The target is the sporulation protein YabP from Polycladospora coralii.

Target sequence: MIEEEMKTTTHEIVMTNRNVMEVSGVISVESFDSEEFLLQTDYGYLGIRGQDLHIQNLDLEEGRVSIEGHILDISYLDIQTPRAEKAKGLLGRLFK

Starting minibinder sequence: SEERKREFFYLVLDLLVALKELRKELGSEEIKEDLKKANKIIVENMDDMEKVYKIAKKIGEKYKKESPEIKKAYKELEEFMN

Backbone model:
Amino acid sequence: MIEEEMKTTTHEIVMTNRNVMEVSGVISVESFDSEEFLLQTDYGYLGIRGQDLHIQNLDLEEGRVSIEGHILDISYLDIQTPRAEKAKGLLGRLFK
Amino acid sequence: SEERKREFFYLVLDLLVALKELRKELGSEEIKEDLKKANKIIVENMDDMEKVYKIAKKIGEKYKKESPEIKKAYKELEEFMN
Repeated sequence: MIEEEMKTTTHEIVMTNRNVMEVSGVISVESFDSEEFLLQTDYGYLGIRGQDLHIQNLDLEEGRVSIEGHILDISYLDIQTPRAEKAKGLLGRLFK
Repeated sequence: SEERKREFFYLVLDLLVALKELRKELGSEEIKEDLKKANKIIVENMDDMEKVYKIAKKIGEKYKKESPEIKKAYKELEEFMN
């Protein structure tokens, strides 16, 4: 009874036409710019590379982020230090 | 500059994540509404640091006594803006 009503912490990636990507199960946007996003998700850090990327919508309460632009690459990253502000420019895409 | 705007945005996100954690802890509908309003204003005004800071400041002042994480994130944001 309750299981079907409960919002599980489901993590999904839905990409439409390689120009809109909706991600659920998002804890936070760790870093971003017009060429890359690093998302902290319930299942690890998710790296997104592209061109002219920007946040289309953000709902941290529901754990959803919509990214618009031209999507090139989507990768899960195993990083041990979620944020290193001093190293943000050098290591931002790989393991932050 | 674009890097300064991104650093500002990261600090704002730290504050919102801390608010989300407080909402989970308390189960508060008031916090849920504040978070939704903040999300909308931030997305609509990403190029306007002053407008985004105005809402972040309201959140920081409202909840800093309820959450050490919010207090810390808000202090860092204040220092960045000043």

All structures and binding effects described here are computed predictions, and none has been measured.

## Variant 1: position 39

Grafting N to L at position 39 onto the starting design is predicted to loosen its grip on the target. The edit replaces a polar amide in the binder's second helix with a hydrocarbon. Neither design settles into a reliable binding pose, so contacts cannot explain the difference.

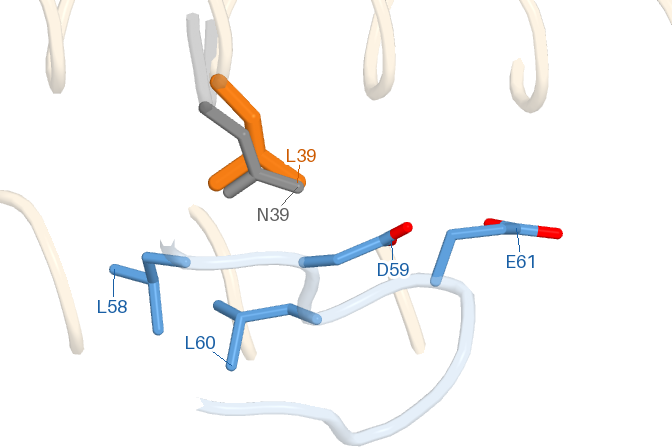
N to L at position 39 near target L58, D59, L60 and E61, with the old side chain gray, the new one orange and target residues blue. Throughout, dashed lines are the polar contacts of just the one model drawn; a bond that most other predictions lack is treated as absent in the text.

## Variant 2: positions 4 and 13

With R to K at position 4 and L to Q at position 13, predicted binding is weaker than at the start. Both lie in the first helix: one preserves a positive charge, while the other makes a hydrophobic site polar. The pose remains uncertain.

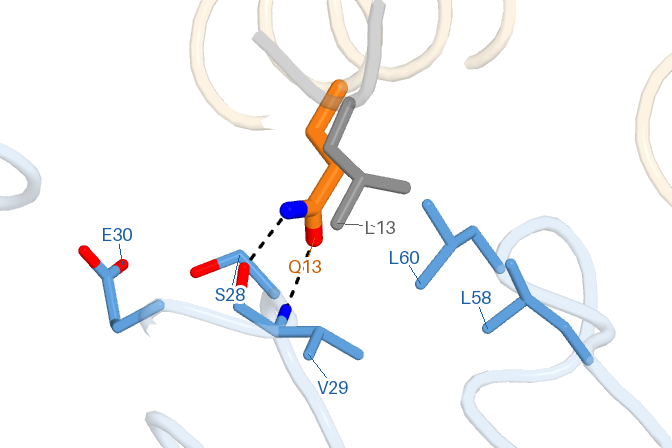
L to Q at position 13, with target S28, V29, E30, L58 and L60.

## Variant 3: positions 14, 23 and 43

The modelled effect of D to F at position 14, R to E at position 23 and V to P at position 43 is negative. The first helix loses one charge and has another reversed, and the second gains a proline, which generally disrupts helices. Without a dependable pose, the cause is unresolved.

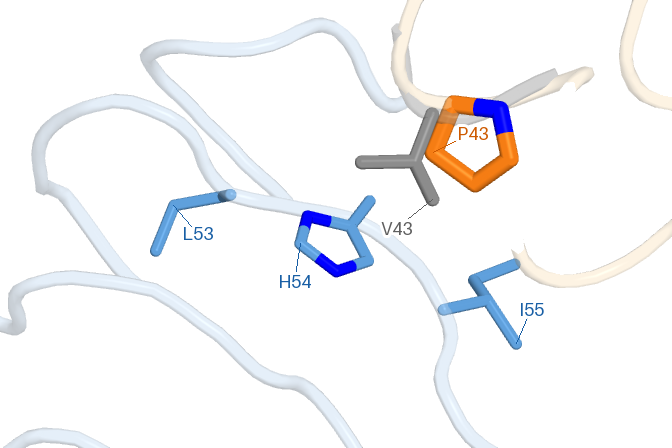
V to P at position 43 near target L53, H54 and I55, with the old binder laid onto the new pose.

## Variant 4: positions 32 and 35

K to N at position 32 and L to H at position 35 appear to impair predicted binding. The second helix gives up a positive charge and a hydrophobic side chain, and still no clear interface forms.

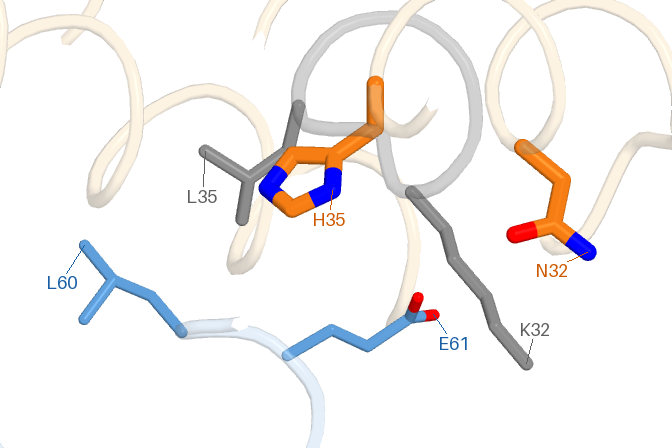
L to H at position 35 and K to N at position 32, with target L60 and E61.

## Variant 5: positions 9 and 16

Introducing F to Y at position 9 and L to W at position 16 is expected to weaken the hold on the target. Both enlarge side chains in the first helix, but the placement is too uncertain to interpret. The starting design remains the current lead.

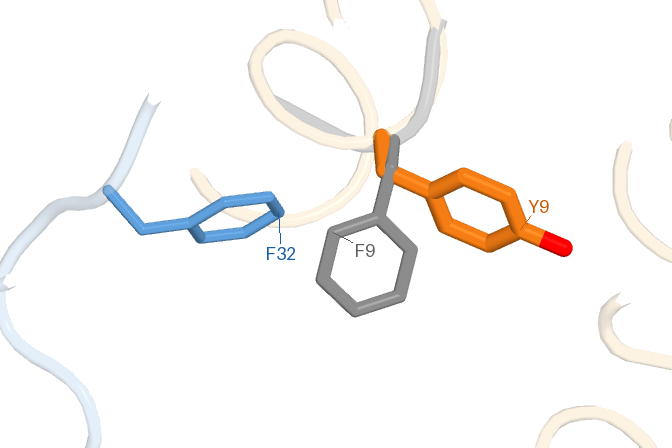
F to Y at position 9 near target F32, with the old binder laid onto the new pose.

## Variant 6: position 20

For K to R at position 20, the prediction is a large improvement in binding. A well-defined pose emerges, with R20 in the binder's first helix hydrogen bonding to the backbone of target I27, in a strand, and L60, in a loop.

Lysine carries the same charge, but arginine's broad guanidinium group can donate hydrogen bonds in several directions. Bridging two separate stretches of backbone probably helps fix the binder in place. This variant becomes the current lead.

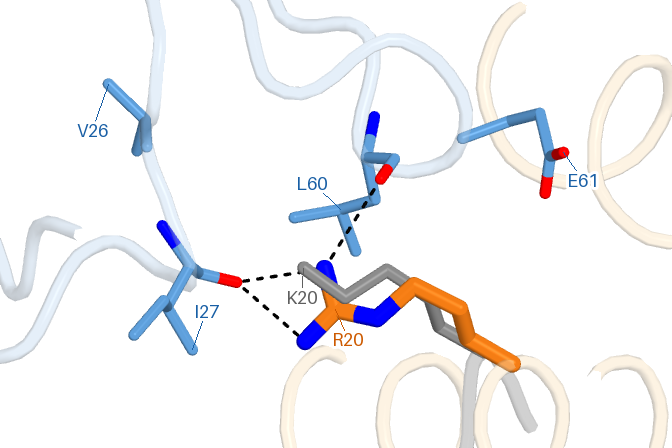
K to R at position 20, with target V26, I27, L60 and E61.

## Variant 7: positions 10 and 16

The computed effect of Y to L at position 10 and L to A at position 16 is roughly neutral. Binder Y10 rests against target S31 and F32 and hydrogen bonds to the F32 backbone. Leucine loses that bond but keeps the packing and also reaches target V29.

At binder position 16, alanine only grazes target L60, which leucine packed against, and binder K32 loses contact with target E61. The lost interactions may be dispensable, or offset by the new packing. Neither edit is kept.

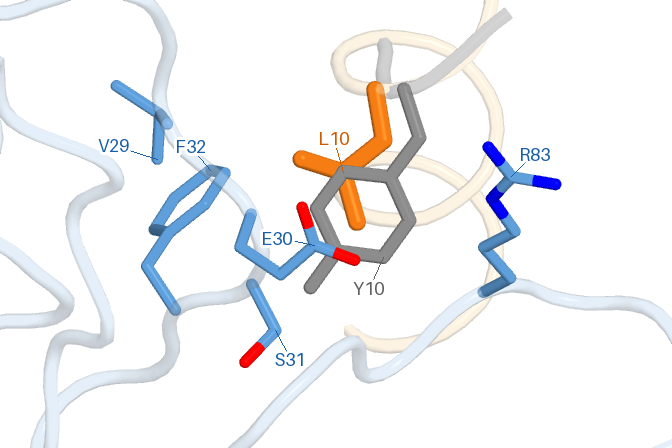
Y to L at position 10, with target V29, E30, S31, F32 and R83.

## Variant 8: position 24

K to R at position 24 appears to impair modelled binding. Neither side chain makes lasting contact with the target from this first-helix site, so the contacts offer no explanation. The current lead stands.

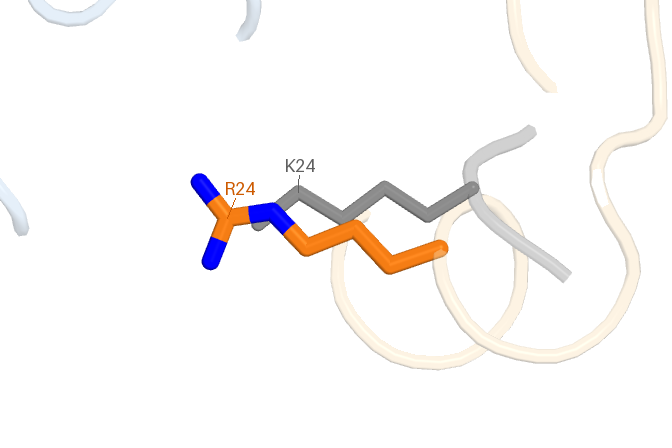
K to R at position 24, with no target residue close enough to be drawn.

## Variant 9: position 6

Placing R to F at position 6 in the current lead is predicted to loosen its grip greatly. Binder R6 lies against target F32 and D33 and hydrogen bonds to the F32 backbone. Phenylalanine cannot supply that bond, and the pose becomes unreliable. In this setting, with the bulky Y10 one helical turn away, the ring may also lack room.

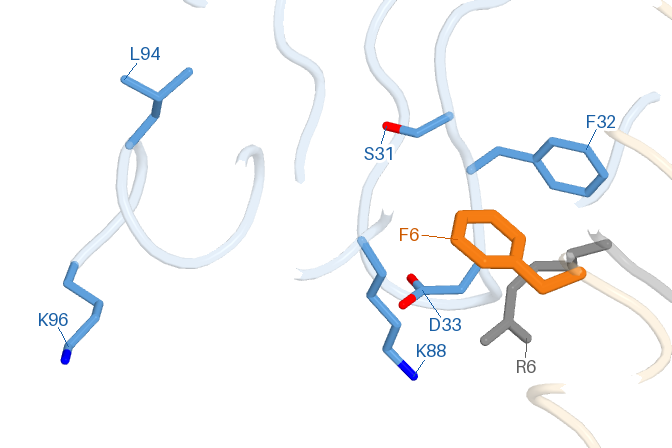
R to F at position 6, with target S31, F32, D33, K88, L94 and K96.

## Variant 10: positions 3 and 9

With E to M at position 3 and F to V at position 9, predicted binding falls far below that of the current lead. Binder E3 has no persistent target contact, whereas F9 packs against target F32 and I55. The defined pose is lost, plausibly because valine is too short for this hydrophobic patch, though the edits are not tested separately.

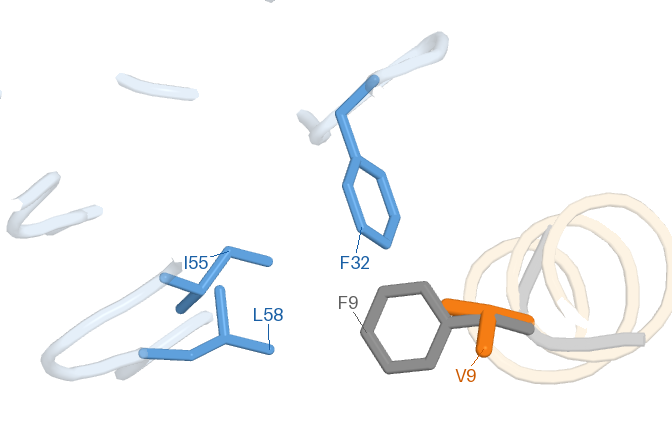
F to V at position 9, with target F32, I55 and L58.

## Variant 11: positions 3 and 17

The predicted effect of E to P at position 3 and V to A at position 17 is strongly negative. Binder V17 only brushes target I27 and S28, yet the variant has no dependable pose. Either the smaller side chain or the proline near the start of the helix could contribute; such sparse contacts do not settle it.

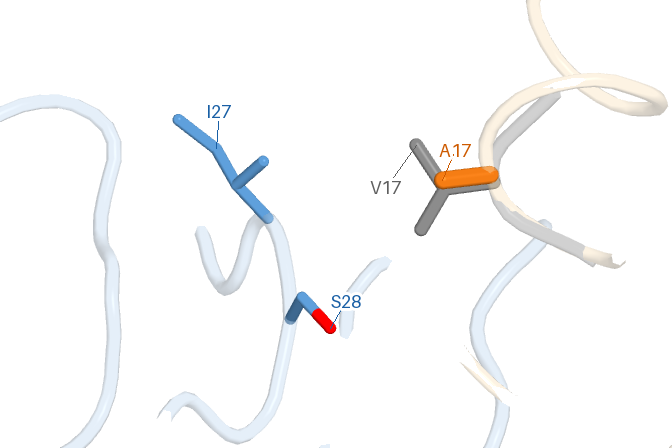
V to A at position 17 near target I27 and S28, with the variant laid onto the earlier design's pose.

## Variant 12: positions 39 and 42

N to E at position 39 and I to F at position 42 appear to improve computed binding. In the second helix, binder N39 hydrogen bonds to the backbone of target L58 and L60. E39 keeps the L60 bond and packs along target L58, D59 and L60, although its charge sits unfavorably close to D59. Binder F42 reaches target F32, where I42 had no steady contact.

Binder L13 also gains packing on target F32, and R20 on target L60 and E61. Meanwhile, binder R6 loses its backbone bond, F9 leaves target I55 and L16 loses its packing on target L60. Fuller burial of target F32 may outweigh these costs, but neither edit can be credited alone. Both enter the current lead.

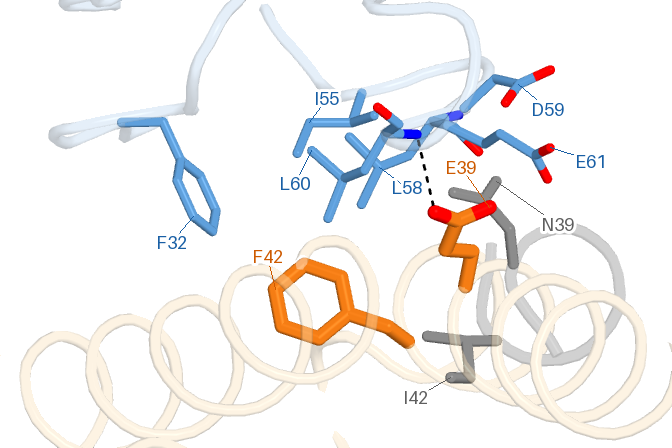
N to E at position 39 and I to F at position 42, with target F32, I55, L58, D59, L60 and E61.

## Variant 13: positions 9, 24 and 36

Adding F to L at position 9, K to R at position 24 and K to R at position 36 is expected to tighten the current lead's grip. Binder L9 packs against target F32, which F9 by now only skims. Leucine may fit better alongside F42 while reaching farther than valine.

Binder R24 lightly touches target L60 and E61. In the second helix, K36's salt bridge to target D59 gives way to a hydrogen bond from R36 to the target L58 backbone, and nearby binder M46 gains contact with target I55. All three edits are carried forward, although the position 24 edit was unfavorable alone and may contribute nothing.

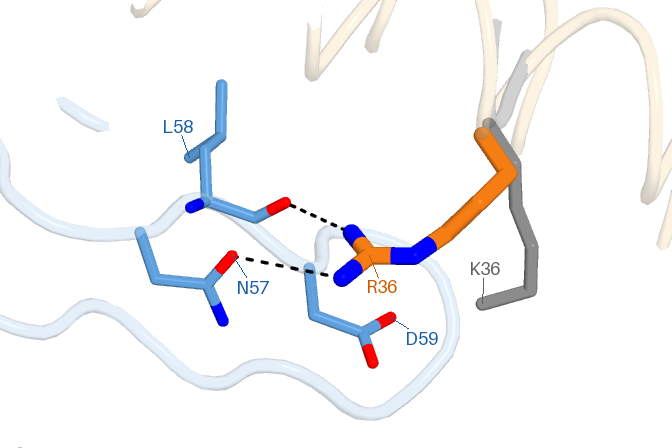
K to R at position 36, with target N57, L58 and D59.

## Variant 14: positions 9, 10 and 13

For L to I at position 9, Y to M at position 10 and L to W at position 13, the prediction is much weaker binding. All three original residues pack on target F32. Binder L13 also meets target V29, while Y10 touches target S31 and R83 and bonds to the F32 backbone. Reshaping them together leaves no reliable pose, perhaps because branched isoleucine or bulky tryptophan fits this close packing poorly.

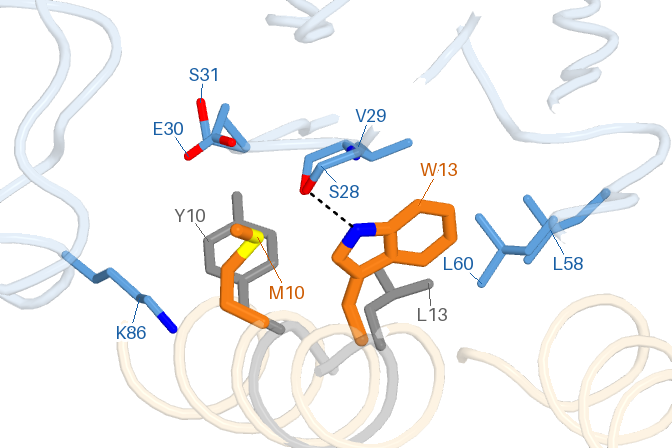
Y to M at position 10 and L to W at position 13, with target S28, V29, E30, S31, L58, L60 and K86.

## Variant 15: position 55

The modelled effect of I to E at binder position 55 is about neutral. This third-helix site makes no sustained target contact with either side chain, consistent with its tolerance of a charge. Binder V17 gains packing on target S28, but the edit is not kept.

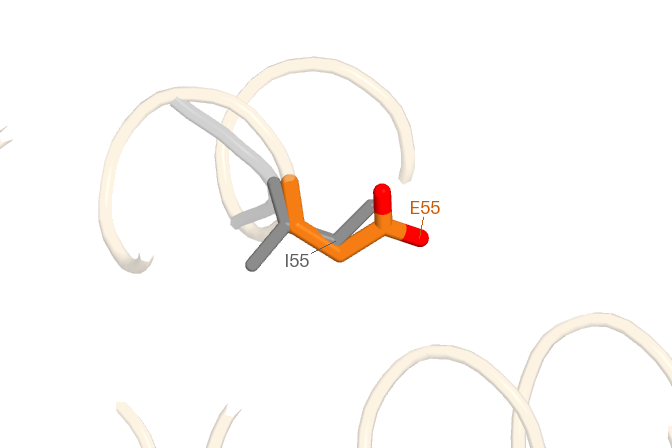
I to E at binder position 55, with no target residue close enough to be drawn.

## Variant 16: positions 6 and 10

R to F at position 6 and Y to A at position 10 appear to improve predicted binding. Binder R6 now makes only glancing contact with target F32 and D33, whereas F6 packs against both and against S34. A10 scarcely reaches target F32 and gives up tyrosine's packing and backbone bond. Elsewhere, binder V17 gains target S28, V43 shifts from target I55 to N57, and binder K32 leaves target E61.

The same phenylalanine was strongly unfavorable in variant 9. Alanine may make room for it, and arginine no longer has a backbone bond to lose, though other intervening edits could also matter. The pair joins the current lead.

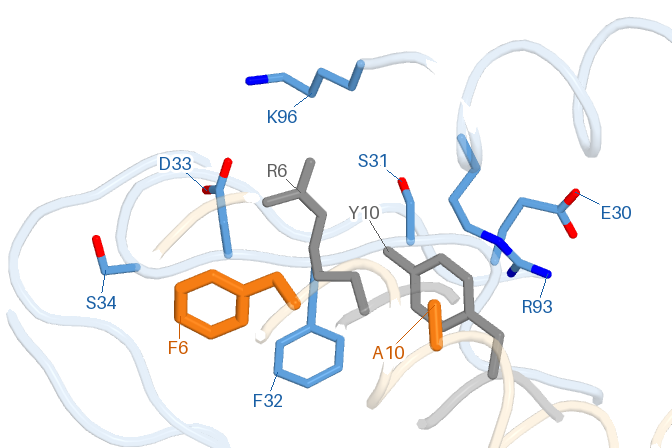
Y to A at position 10 and R to F at position 6, with target E30, S31, F32, D33, S34, R93 and K96.

## Variant 17: positions 6, 13 and 74

Grafting F to R at position 6, L to F at position 13 and Y to F at position 74 onto the current lead is predicted to weaken its hold considerably. Binder R6 forms a salt bridge with target D33 in place of the ring's packing. F13 keeps target V29 and F32 and adds target I55 and L58, while position 74, in the fourth helix, stays out of steady contact.

Binder V17 loses target L60, and V43 loses target N57. The larger residue at position 13 may push these neighbors away, and the salt bridge may be a poor substitute for F6.

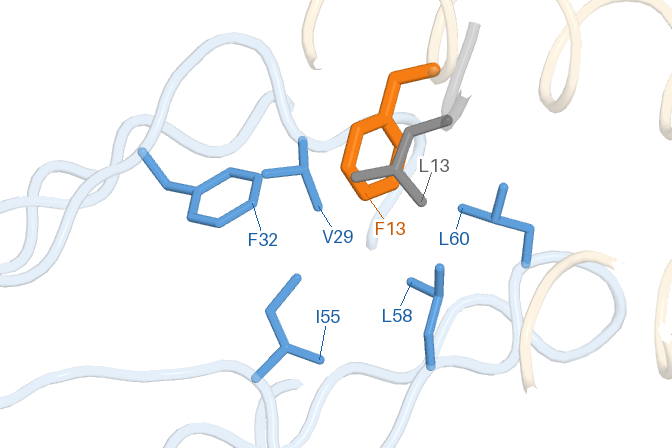
L to F at position 13, with target V29, F32, I55, L58 and L60.

## Variant 18: positions 6 and 16

With F to N at position 6 and L to I at position 16, computed binding is much weaker. Binder F6 covers target F32, D33 and S34, while L16 only grazes target L60. The pose becomes uncertain, most plausibly because small, polar asparagine cannot replace the ring, although isoleucine may contribute.

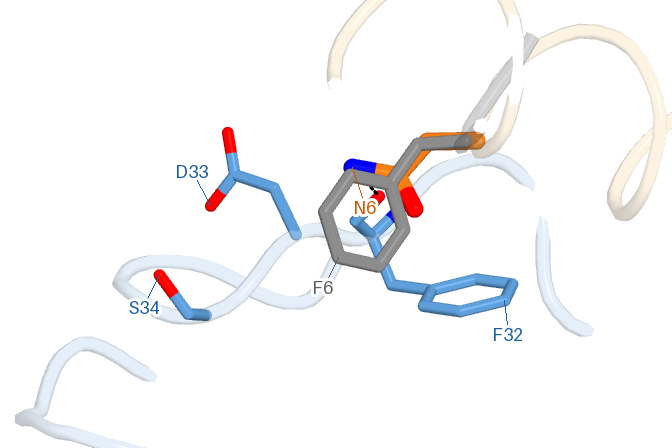
F to N at position 6, with target F32, D33 and S34.

## What the target wants from a binder

The best design overall is variant 16, which has a confidently modelled interface and is predicted to bind far better than the start. It carries F6, L9, A10, R20, R24, R36, E39 and F42.

Final sequence: SEERKFEFLALVLDLLVALRELRRELGSEEIKEDLRKAEKIFVENMDDMEKVYKIAKKIGEKYKKESPEIKKAYKELEEFMN

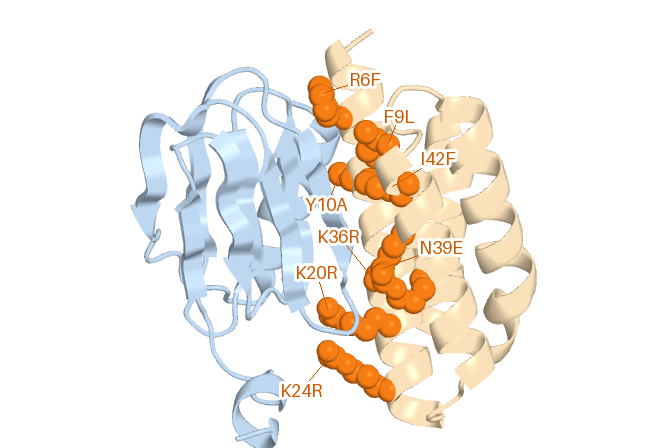
The whole final complex, with the target pale blue, the binder pale orange and side chains that differ from the start as orange spheres.

The predictions favor arginine at binder position 20, bridging the backbone of target I27 and L60; this is the only gain traced to a single edit. They also favor a hydrophobic cluster around target F32, built from binder F6, L9, L13, F42 and M46, with the ring at position 6 accompanied by a small residue at position 10. Binder V17 extends the packing to target S28 and L60, and V43 to target N57.

Polar contacts border this cluster. In the final model, binder D14 forms a salt bridge with target R93, R23 with target E61, and R36 with target D59. Binder E39 bonds to the target L60 backbone despite the like charge of D59 nearby.

The predictions discourage aromatic bulk at binder position 13, shrinking positions 9 or 17, and replacing F6 with a polar residue once this cluster is in place. Each of those warnings comes from combined edits, and position 6 shows that a side chain's predicted value can depend on the rest of the design.